# Designing a minibinder against a GIY-YIG endonuclease

The target is a GIY-YIG endonuclease from Pezizomycotina fungi, or possibly one domain of it. The site combines a short helix with neighboring loops and is addressed by a helical binder of 69 residues.

Target sequence: MSNGGSISPVKKYNNAELLKSTILSENRNKPGIYRWVNNLNNNTYIGSGANLAKRLGDYYNESELVRNPRPIHLALLKYEHANFTLEILEYCSKDMLIEREQYYLDLLNPEYNILKHAYSLLGYKHSEENIAKFKLKKISPSGSSEPWVAARRRT

Starting binder: MSEGYTPKEQEIMDKNYARGFKAIEDLFGPDERLKKYLSEEQQEDAIDYLKDQINYVVEFLVYQEEAKQ

The two are predicted to dock like this:
């Protein structure tokens, strides 16, 4: 079973604009793990909520999306909700949310979840030596030149 | 440098850098639709911030992997 396309969500809403009311009403007071899928490029975001309707409702608040420019928020602004599928990957107890969210993060490696990993780093809180070590190595993730790697090399 | 990374550490680095670069390229490519919400300067600031977050996440995950040894 390969990752990504073979996961079977328990709920799938293939137009998050058109189906907004259905998404929120069907998921009121349910804890679980969800995935936003950008239908245009297949990039995804995974999150969790103790009350899925409340958590998912936040993604429809444009001023919140602009004020907190996280990758998934920017994607929703740029591509619009009508071009997203929302999936419920599983309903699970509140006690399991962290473990189950991490399971899907590890399995699926979603493109829009950069900042969730940064929360873990903030709790870790460094050493500056380790961070500098990575920056000095200038590791190329794909083996081909990326524009942002090239930009760092100019200094 | 004699501080080469193990194959598992290299896998962690490659996977998470590729994920982060793909998200940045997706969001901040030549499509100007994001200009409605963020100025070019704000977009550059967001790119720099996300690059820093990617580096911090990769450093943390490699550090965790090293700690298992």
């Amino acid at each position: 079973m390969s990752n990504g396309g073979s996961i079977s969500p328990v709920k799938k809403y293939n137009n998050a604009e058109l189906l907004k009311s259905t998404i929120l009403s069907e998921n009121r007071n349910k804890p679980g793990i969800y995935r936003w899928v950008n239908n245009l490029n297949n990039n995804t975001y995974i999150g969790s909520g103790a009350n899925l309707a409340k958590r998912l409702g936040d993604y429809y608040n444009e001023s919140e999306l602009v004020r907190n420019p996280r990758p998934i928020h920017l994607a929703l602004l740029k591509y619009e909700h009508a071009n997203f599928t929302l999936e419920i990957l599983e309903y699970c107890s509140k006690d399991m949310l962290i473990e189950r969210e991490q399971y899907y993060l590890d399995l699926l490696n979603p493109e829009y979840n950069i900042l969730k990993h940064a929360y873990s780093l903030l709790g870790y809180k460094h050493s500056e030596e380790n961070i500098a070590k990575f920056k000095l190595k200038k590791i190329s993730p794909s083996g081909s030149s990326e524009p942002w790697v090239a930009a760092r090399r100019r200094t | 440098m004699s501080e080469g990374y193990t194959p598992k550490e290299q896998e962690i680095m490659d996977k998470n850098y590729a994920r982060g670069f793909k998200a940045i390229e997706d969001l901040f490519g030549p499509d100007e639709r994001l200009k409605k919400y963020l100025s070019e300067e704000q977009q550059e600031d967001a790119i720099d911030y996300l690059k820093d977050q990617i580096n911090y996440v990769v450093e943390f995950l490699v550090y965790q992997e090293e700690a298992k040894q």

All complexes here are computer models, and every binding outcome is predicted from them, not measured. Each round edits the running best and is compared with it.

## Round 1: L50Y

Problem: Binder Leu50, in helix 3, rests against target Pro71. What does tyrosine do here?

Solution: The edit is computed to be favorable and is kept. Tyr50 retains the proline contact and hydrogen-bonds to the backbone of target Pro69, while binder Leu38 reaches target Leu74. Tyrosine probably suits this loop by offering both a nonpolar ring and a hydroxyl.

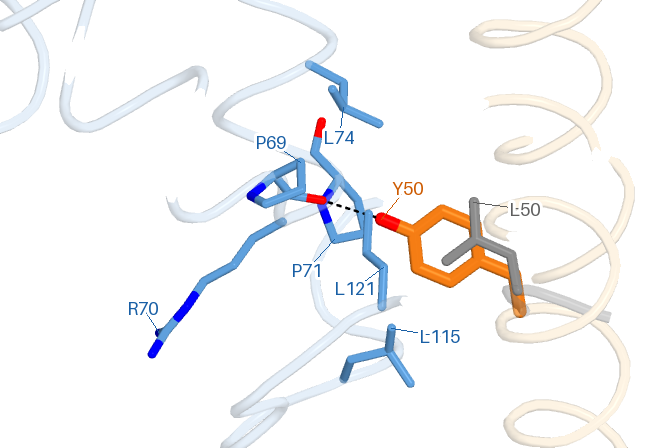
L50Y near target Pro69, Arg70 and Pro71, with the old side chain gray, the new one orange and target residues blue. Here and below, any dashes link polar atoms that lie close in one sampled model; some don't hold up in repeat predictions, and the text doesn't count them.

## Round 2: E3Q

Problem: Binder Glu3, in the opening loop, has no lasting contact with the target. Does its charge matter?

Solution: The score is essentially unchanged, so the running best stands. Gln3 also stays off the interface, which likely explains the indifference.

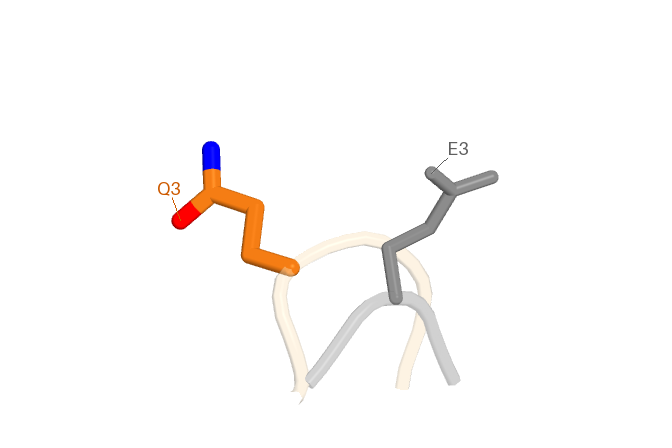
E3Q, with no target residue close enough to draw.

## Round 3: D48E and Y49W

Problem: In binder helix 3, Asp48 makes no regular contact and Tyr49 touches target Leu115. What if both grow?

Solution: The pair is superior by the score, and both edits carry forward. Trp49 still meets Leu115, and Glu48 remains free. The larger ring may cover the leucine better, but this round cannot separate the edits.

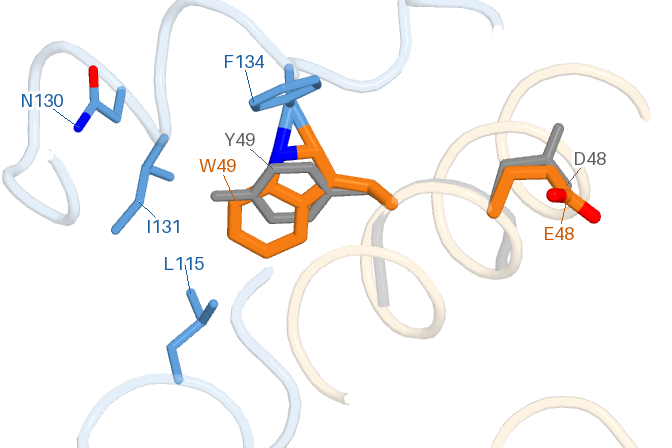
Y49W and D48E, with target Leu115, Asn130, Ile131 and Phe134.

## Round 4: R19I and E59D

Problem: Binder Arg19, in helix 1, lies along target Asn109, Pro110 and Glu111, hydrogen-bonding to Asn109 and the Asn113 backbone. Binder Glu59, in helix 3, grazes target Val149. How do shorter side chains fare?

Solution: They are computed to be neutral together and are dropped. Ile19 touches Asn109 and Glu111 without hydrogen bonds, and Asp59 is out of contact. The arginine's bonds seem dispensable, although rearranged contacts along helix 3 may compensate.

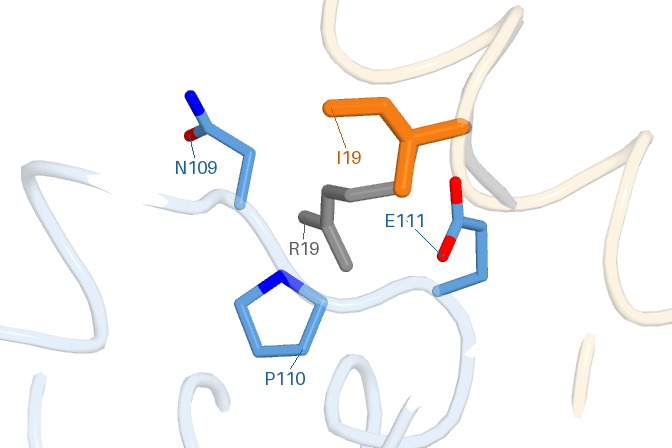
R19I beside target Asn109, Pro110 and Glu111.

## Round 5: L27M

Problem: Binder Leu27, in helix 1, nestles against target Pro71, Leu74 and Ala75, with a backbone hydrogen bond to Lys78. Can methionine substitute?

Solution: The edit is computed to be strongly unfavorable and is discarded. Met27 loses Ala75 but keeps the rest. A flexible, unbranched chain probably fits this patch less snugly, and new contacts elsewhere do not make up for it.

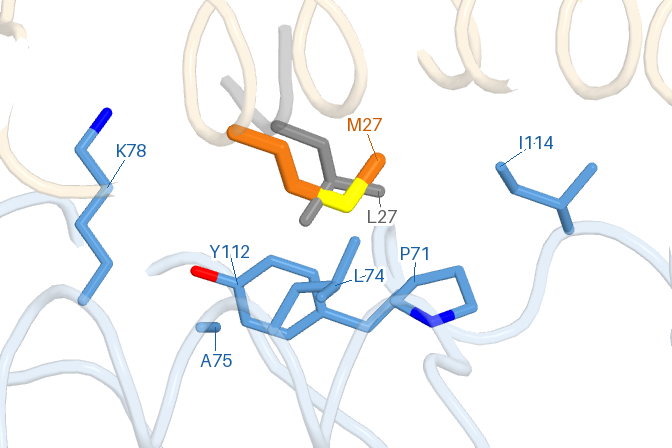
L27M among target Pro71, Leu74, Ala75 and Lys78.

## Round 6: E59S

Problem: Binder Glu59 only brushes target Val149. What happens with serine?

Solution: The design is inferior by the score, so Glu59 stays. Ser59 makes no lasting contact, yet so small a loss hardly explains the result. Serine's low helix propensity might contribute.

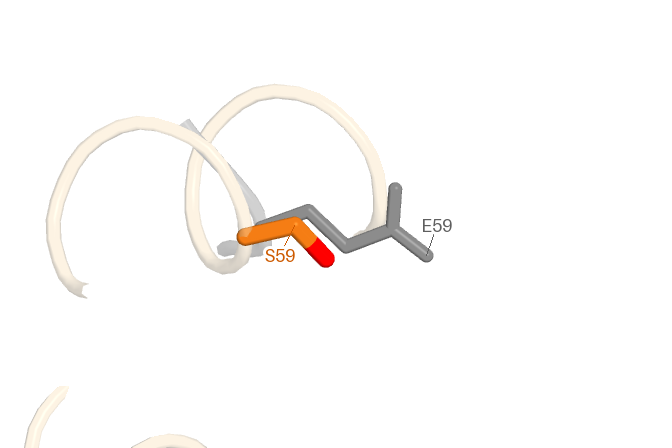
E59S, with no target residue within drawing range.

## Round 7: Y17F

Problem: Binder Tyr17, in helix 1, has no consistent target partner. What does removing its hydroxyl do?

Solution: The two designs score about level, and tyrosine remains. Phe17 reaches target Ile114, His117, Ala118 and Leu121, but binder Lys15 and Arg19 let go of target Asn109. Gains and losses may cancel.

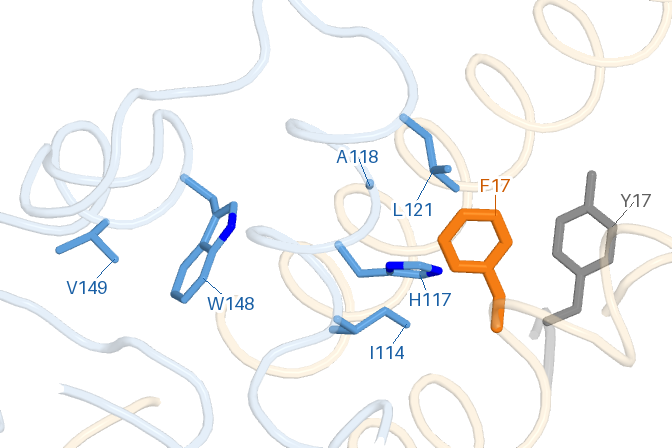
Y17F near target Ile114, His117, Ala118 and Leu121.

## Round 8: L27V

Problem: Binder Leu27 covers target Pro71, Leu74 and Ala75. How does the smaller valine compare?

Solution: Valine is computed to be unfavorable and is not kept. It touches all three residues, but the backbone hydrogen bond to target Lys78 disappears, even as binder Asp31 gains a salt bridge to that lysine. Together with methionine, this suggests that leucine's particular shape matters.

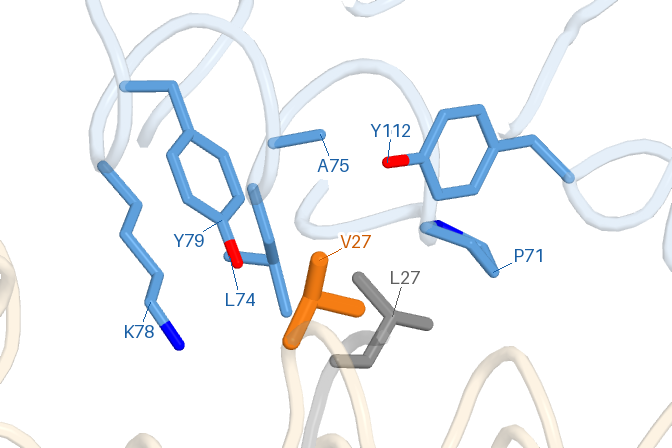
L27V facing target Pro71, Leu74, Ala75 and Lys78.

## Round 9: K15R and L38S

Problem: Binder Lys15, in helix 1, touches target Asn109, and binder Leu38, in a loop, touches target Leu74. What follows from changing both?

Solution: The pair is far inferior by the score and is dropped. The model cannot place the binder reliably, so new contacts are unknown. Losing nonpolar cover over Leu74 is a plausible cause, but neither edit is tested alone.

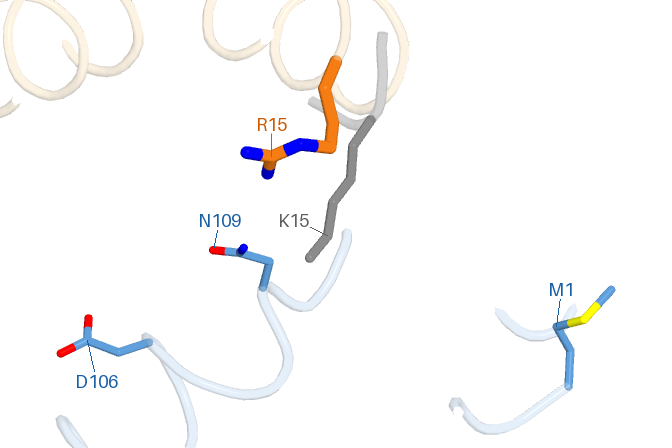
K15R with target Met1, Asp106 and Asn109.

## Round 10: Y17L

Problem: Binder Tyr17 still lacks a regular partner. Can leucine replace the ring?

Solution: This edit is computed to be unfavorable, so the running best holds. Leu17 finds no partner either, while binder Leu34 and Leu38 lose target Leu74. Since phenylalanine is tolerated, a ring here may help position the binder indirectly.

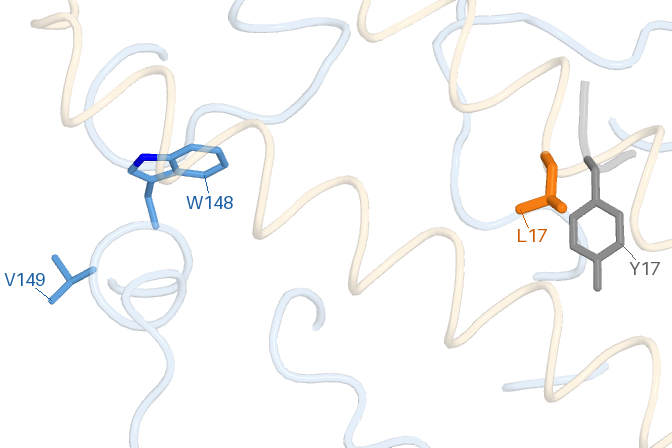
Y17L near target Trp148 and Val149.

## Round 11: N55D

Problem: Binder Asn55, in helix 3, contacts target Val149. What does a negative charge do?

Solution: The result is inferior by the score, and Asn55 is retained. Asp55 leaves the valine, and binder Tyr50 trades target Ile114 for Leu115. A carboxylate may be harder to accommodate beside a nonpolar surface than an amide.

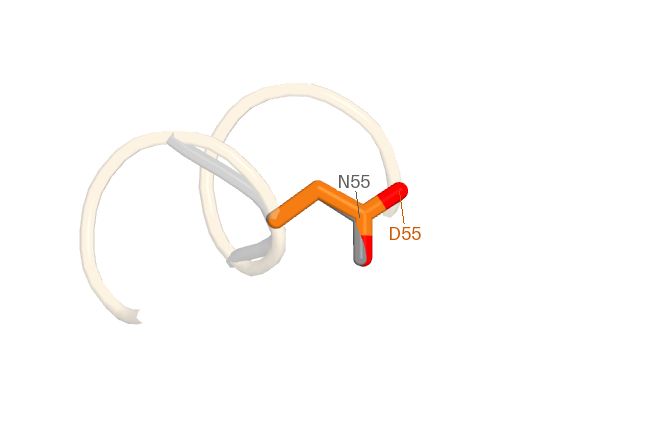
N55D, with no target residue near enough to show.

## Round 12: V57E

Problem: Binder Val57, in helix 3, touches target His117. How does a longer, acidic side chain fare?

Solution: Glutamate is computed to be favorable and joins the running best. It lies along target Leu115, Lys116 and His117, hydrogen-bonding to the Lys116 backbone and to His117. These donors probably satisfy its carboxylate, which valine cannot offer.

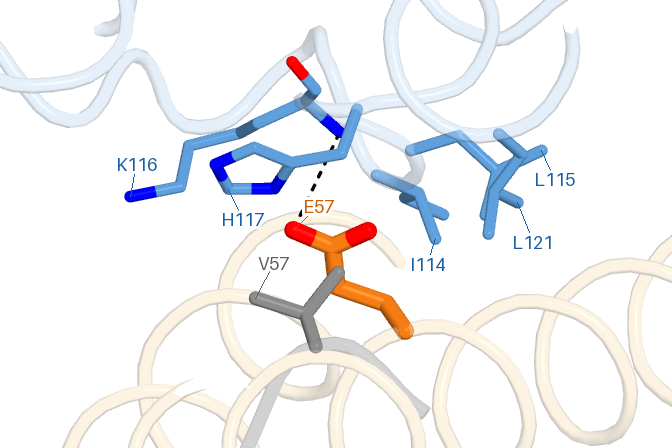
V57E beside target Leu115, Lys116 and His117.

## Round 13: R19W

Problem: Binder Arg19 now hydrogen-bonds to the backbones of target Pro110 and Asn113, and sits near the likewise positive Lys116. What does tryptophan change?

Solution: The score hardly moves, so Arg19 stays. Trp19 hydrogen-bonds to target Asn109 and touches Glu111. Relief of repulsion may be offset by lost contacts, including binder Lys22's salt bridge to Glu111.

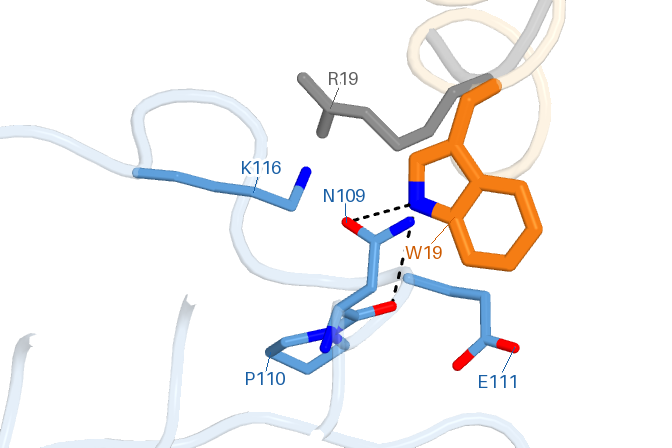
R19W with target Asn109, Pro110, Glu111 and Lys116.

## Round 14: R33K

Problem: Binder Arg33, in helix 2, lies against target Tyr79 and the positively charged Lys78. Does lysine behave differently?

Solution: The swap is computed to be neutral and is not adopted. Lys33 touches only Lys78, suggesting that the Tyr79 contact adds little.

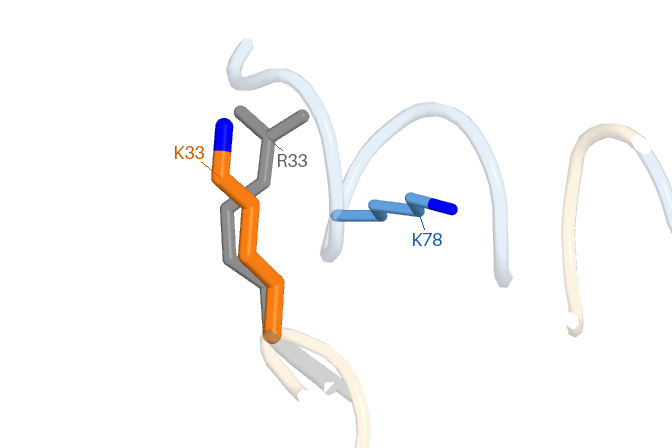
R33K next to target Lys78.

## Round 15: A23F and E48M

Problem: Binder Ala23, in helix 1, skims target Glu111, and binder Glu48 skims target Ser142. What do two hydrophobic replacements do?

Solution: The pair ties by the score, and neither edit is kept. Phe23 reaches target Pro71, Tyr112 and Ile114, while Met48 has no partner. The ring's bulk or the second edit could be canceling a gain.

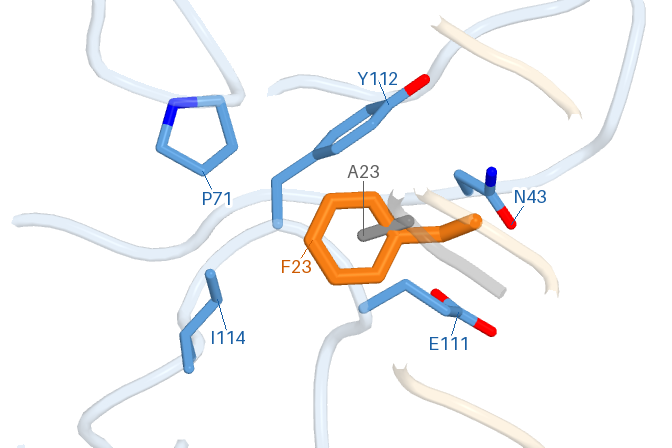
A23F among target Pro71, Tyr112 and Ile114.

## Round 16: A23L

Problem: Binder Ala23 has just its faint contact with target Glu111. What about leucine, on its own?

Solution: Leucine is superior by the score and carries forward. It meets target Pro71, Tyr112 and Ile114, and binder Ala46 and Trp49 gain target Pro69. It probably fills hydrophobic space that alanine leaves empty. Phenylalanine reaches the same residues, but its companion edit prevents a clean comparison.

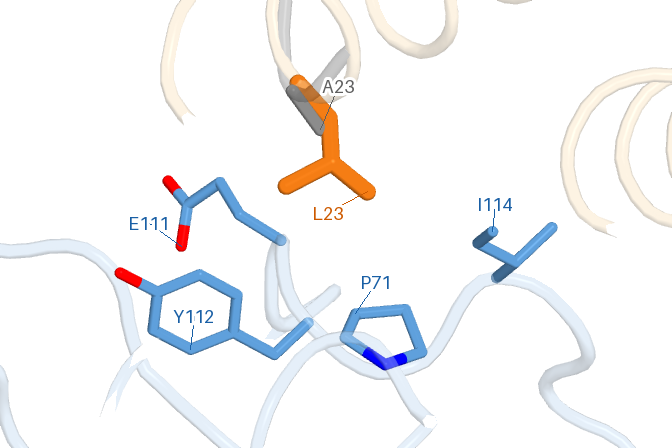
A23L with target Pro71, Glu111, Tyr112 and Ile114.

## Round 17: E9A and F21R

Problem: In binder helix 1, Glu9 is off the interface and Phe21 touches target Ser140. How do alanine and arginine fare?

Solution: No real change is computed, and both are set aside. Ala9 remains free, while Arg21 meets target Trp148 instead. Position 21 may simply exchange one modest contact for another.

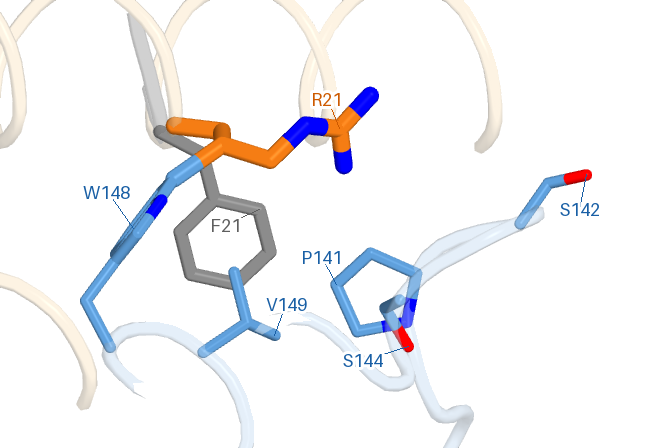
F21R near target Pro141, Ser142 and Trp148.

## Round 18: E48D

Problem: Binder Glu48 currently has no lasting target contact. What does restoring aspartate do?

Solution: The designs are comparable by the score, so Glu48 remains. Asp48 is also unpartnered. This hints that Y49W drives the gain in round 3, although the surrounding design has since changed.

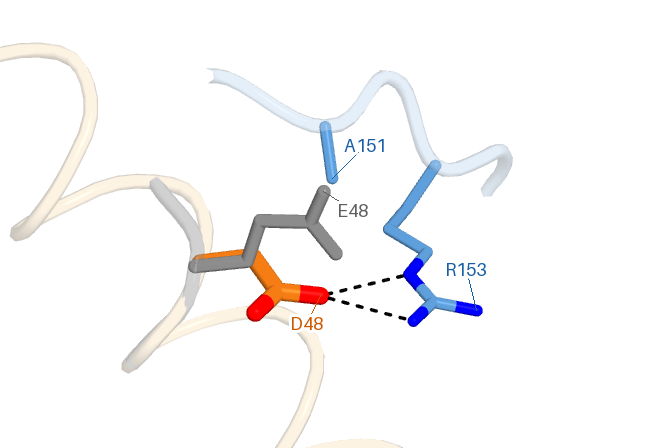
E48D with target Ala151 and Arg153.

## The overall best design

The running best from round 16 carries A23L, D48E, Y49W, L50Y and V57E. It is far superior to the start by the score, and its interface is modeled with confidence.

Final binder: MSEGYTPKEQEIMDKNYARGFKLIEDLFGPDERLKKYLSEEQQEDAIEWYKDQINYEVEFLVYQEEAKQ

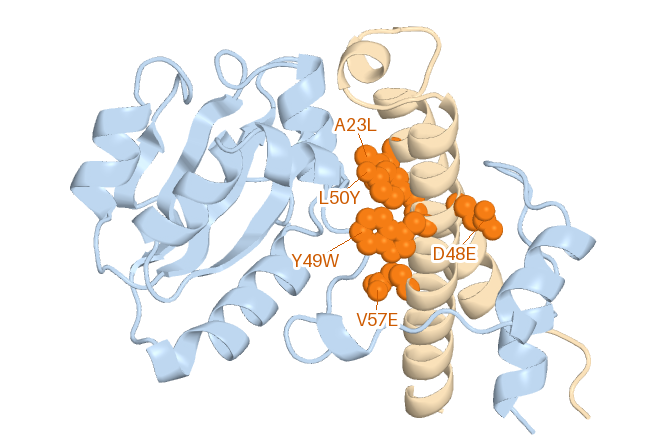
The final complex, with the target pale blue, the binder pale orange and side chains that differ from the start as orange spheres.

## What this target wants

The predictions favor nonpolar cover over target Pro71, Leu74, Ala75, Tyr112 and Ile114. Binder leucines at 23 and 27 supply much of it, supported by Phe28, Leu34 and Leu38.

Along binder helix 3, they favor Tyr50, which hydrogen-bonds to the backbone of target Pro69 and Arg70, and probably Trp49, which ends up against the same loop. Glutamate suits binder position 57, where target His117 and the Lys116 backbone offer hydrogen bonds.

Binder positions 3, 19, 33 and 48 appear tolerant of the replacements tried. The models argue against methionine or valine at 27, leucine at 17, aspartate at 55, serine at 59, and K15R combined with L38S.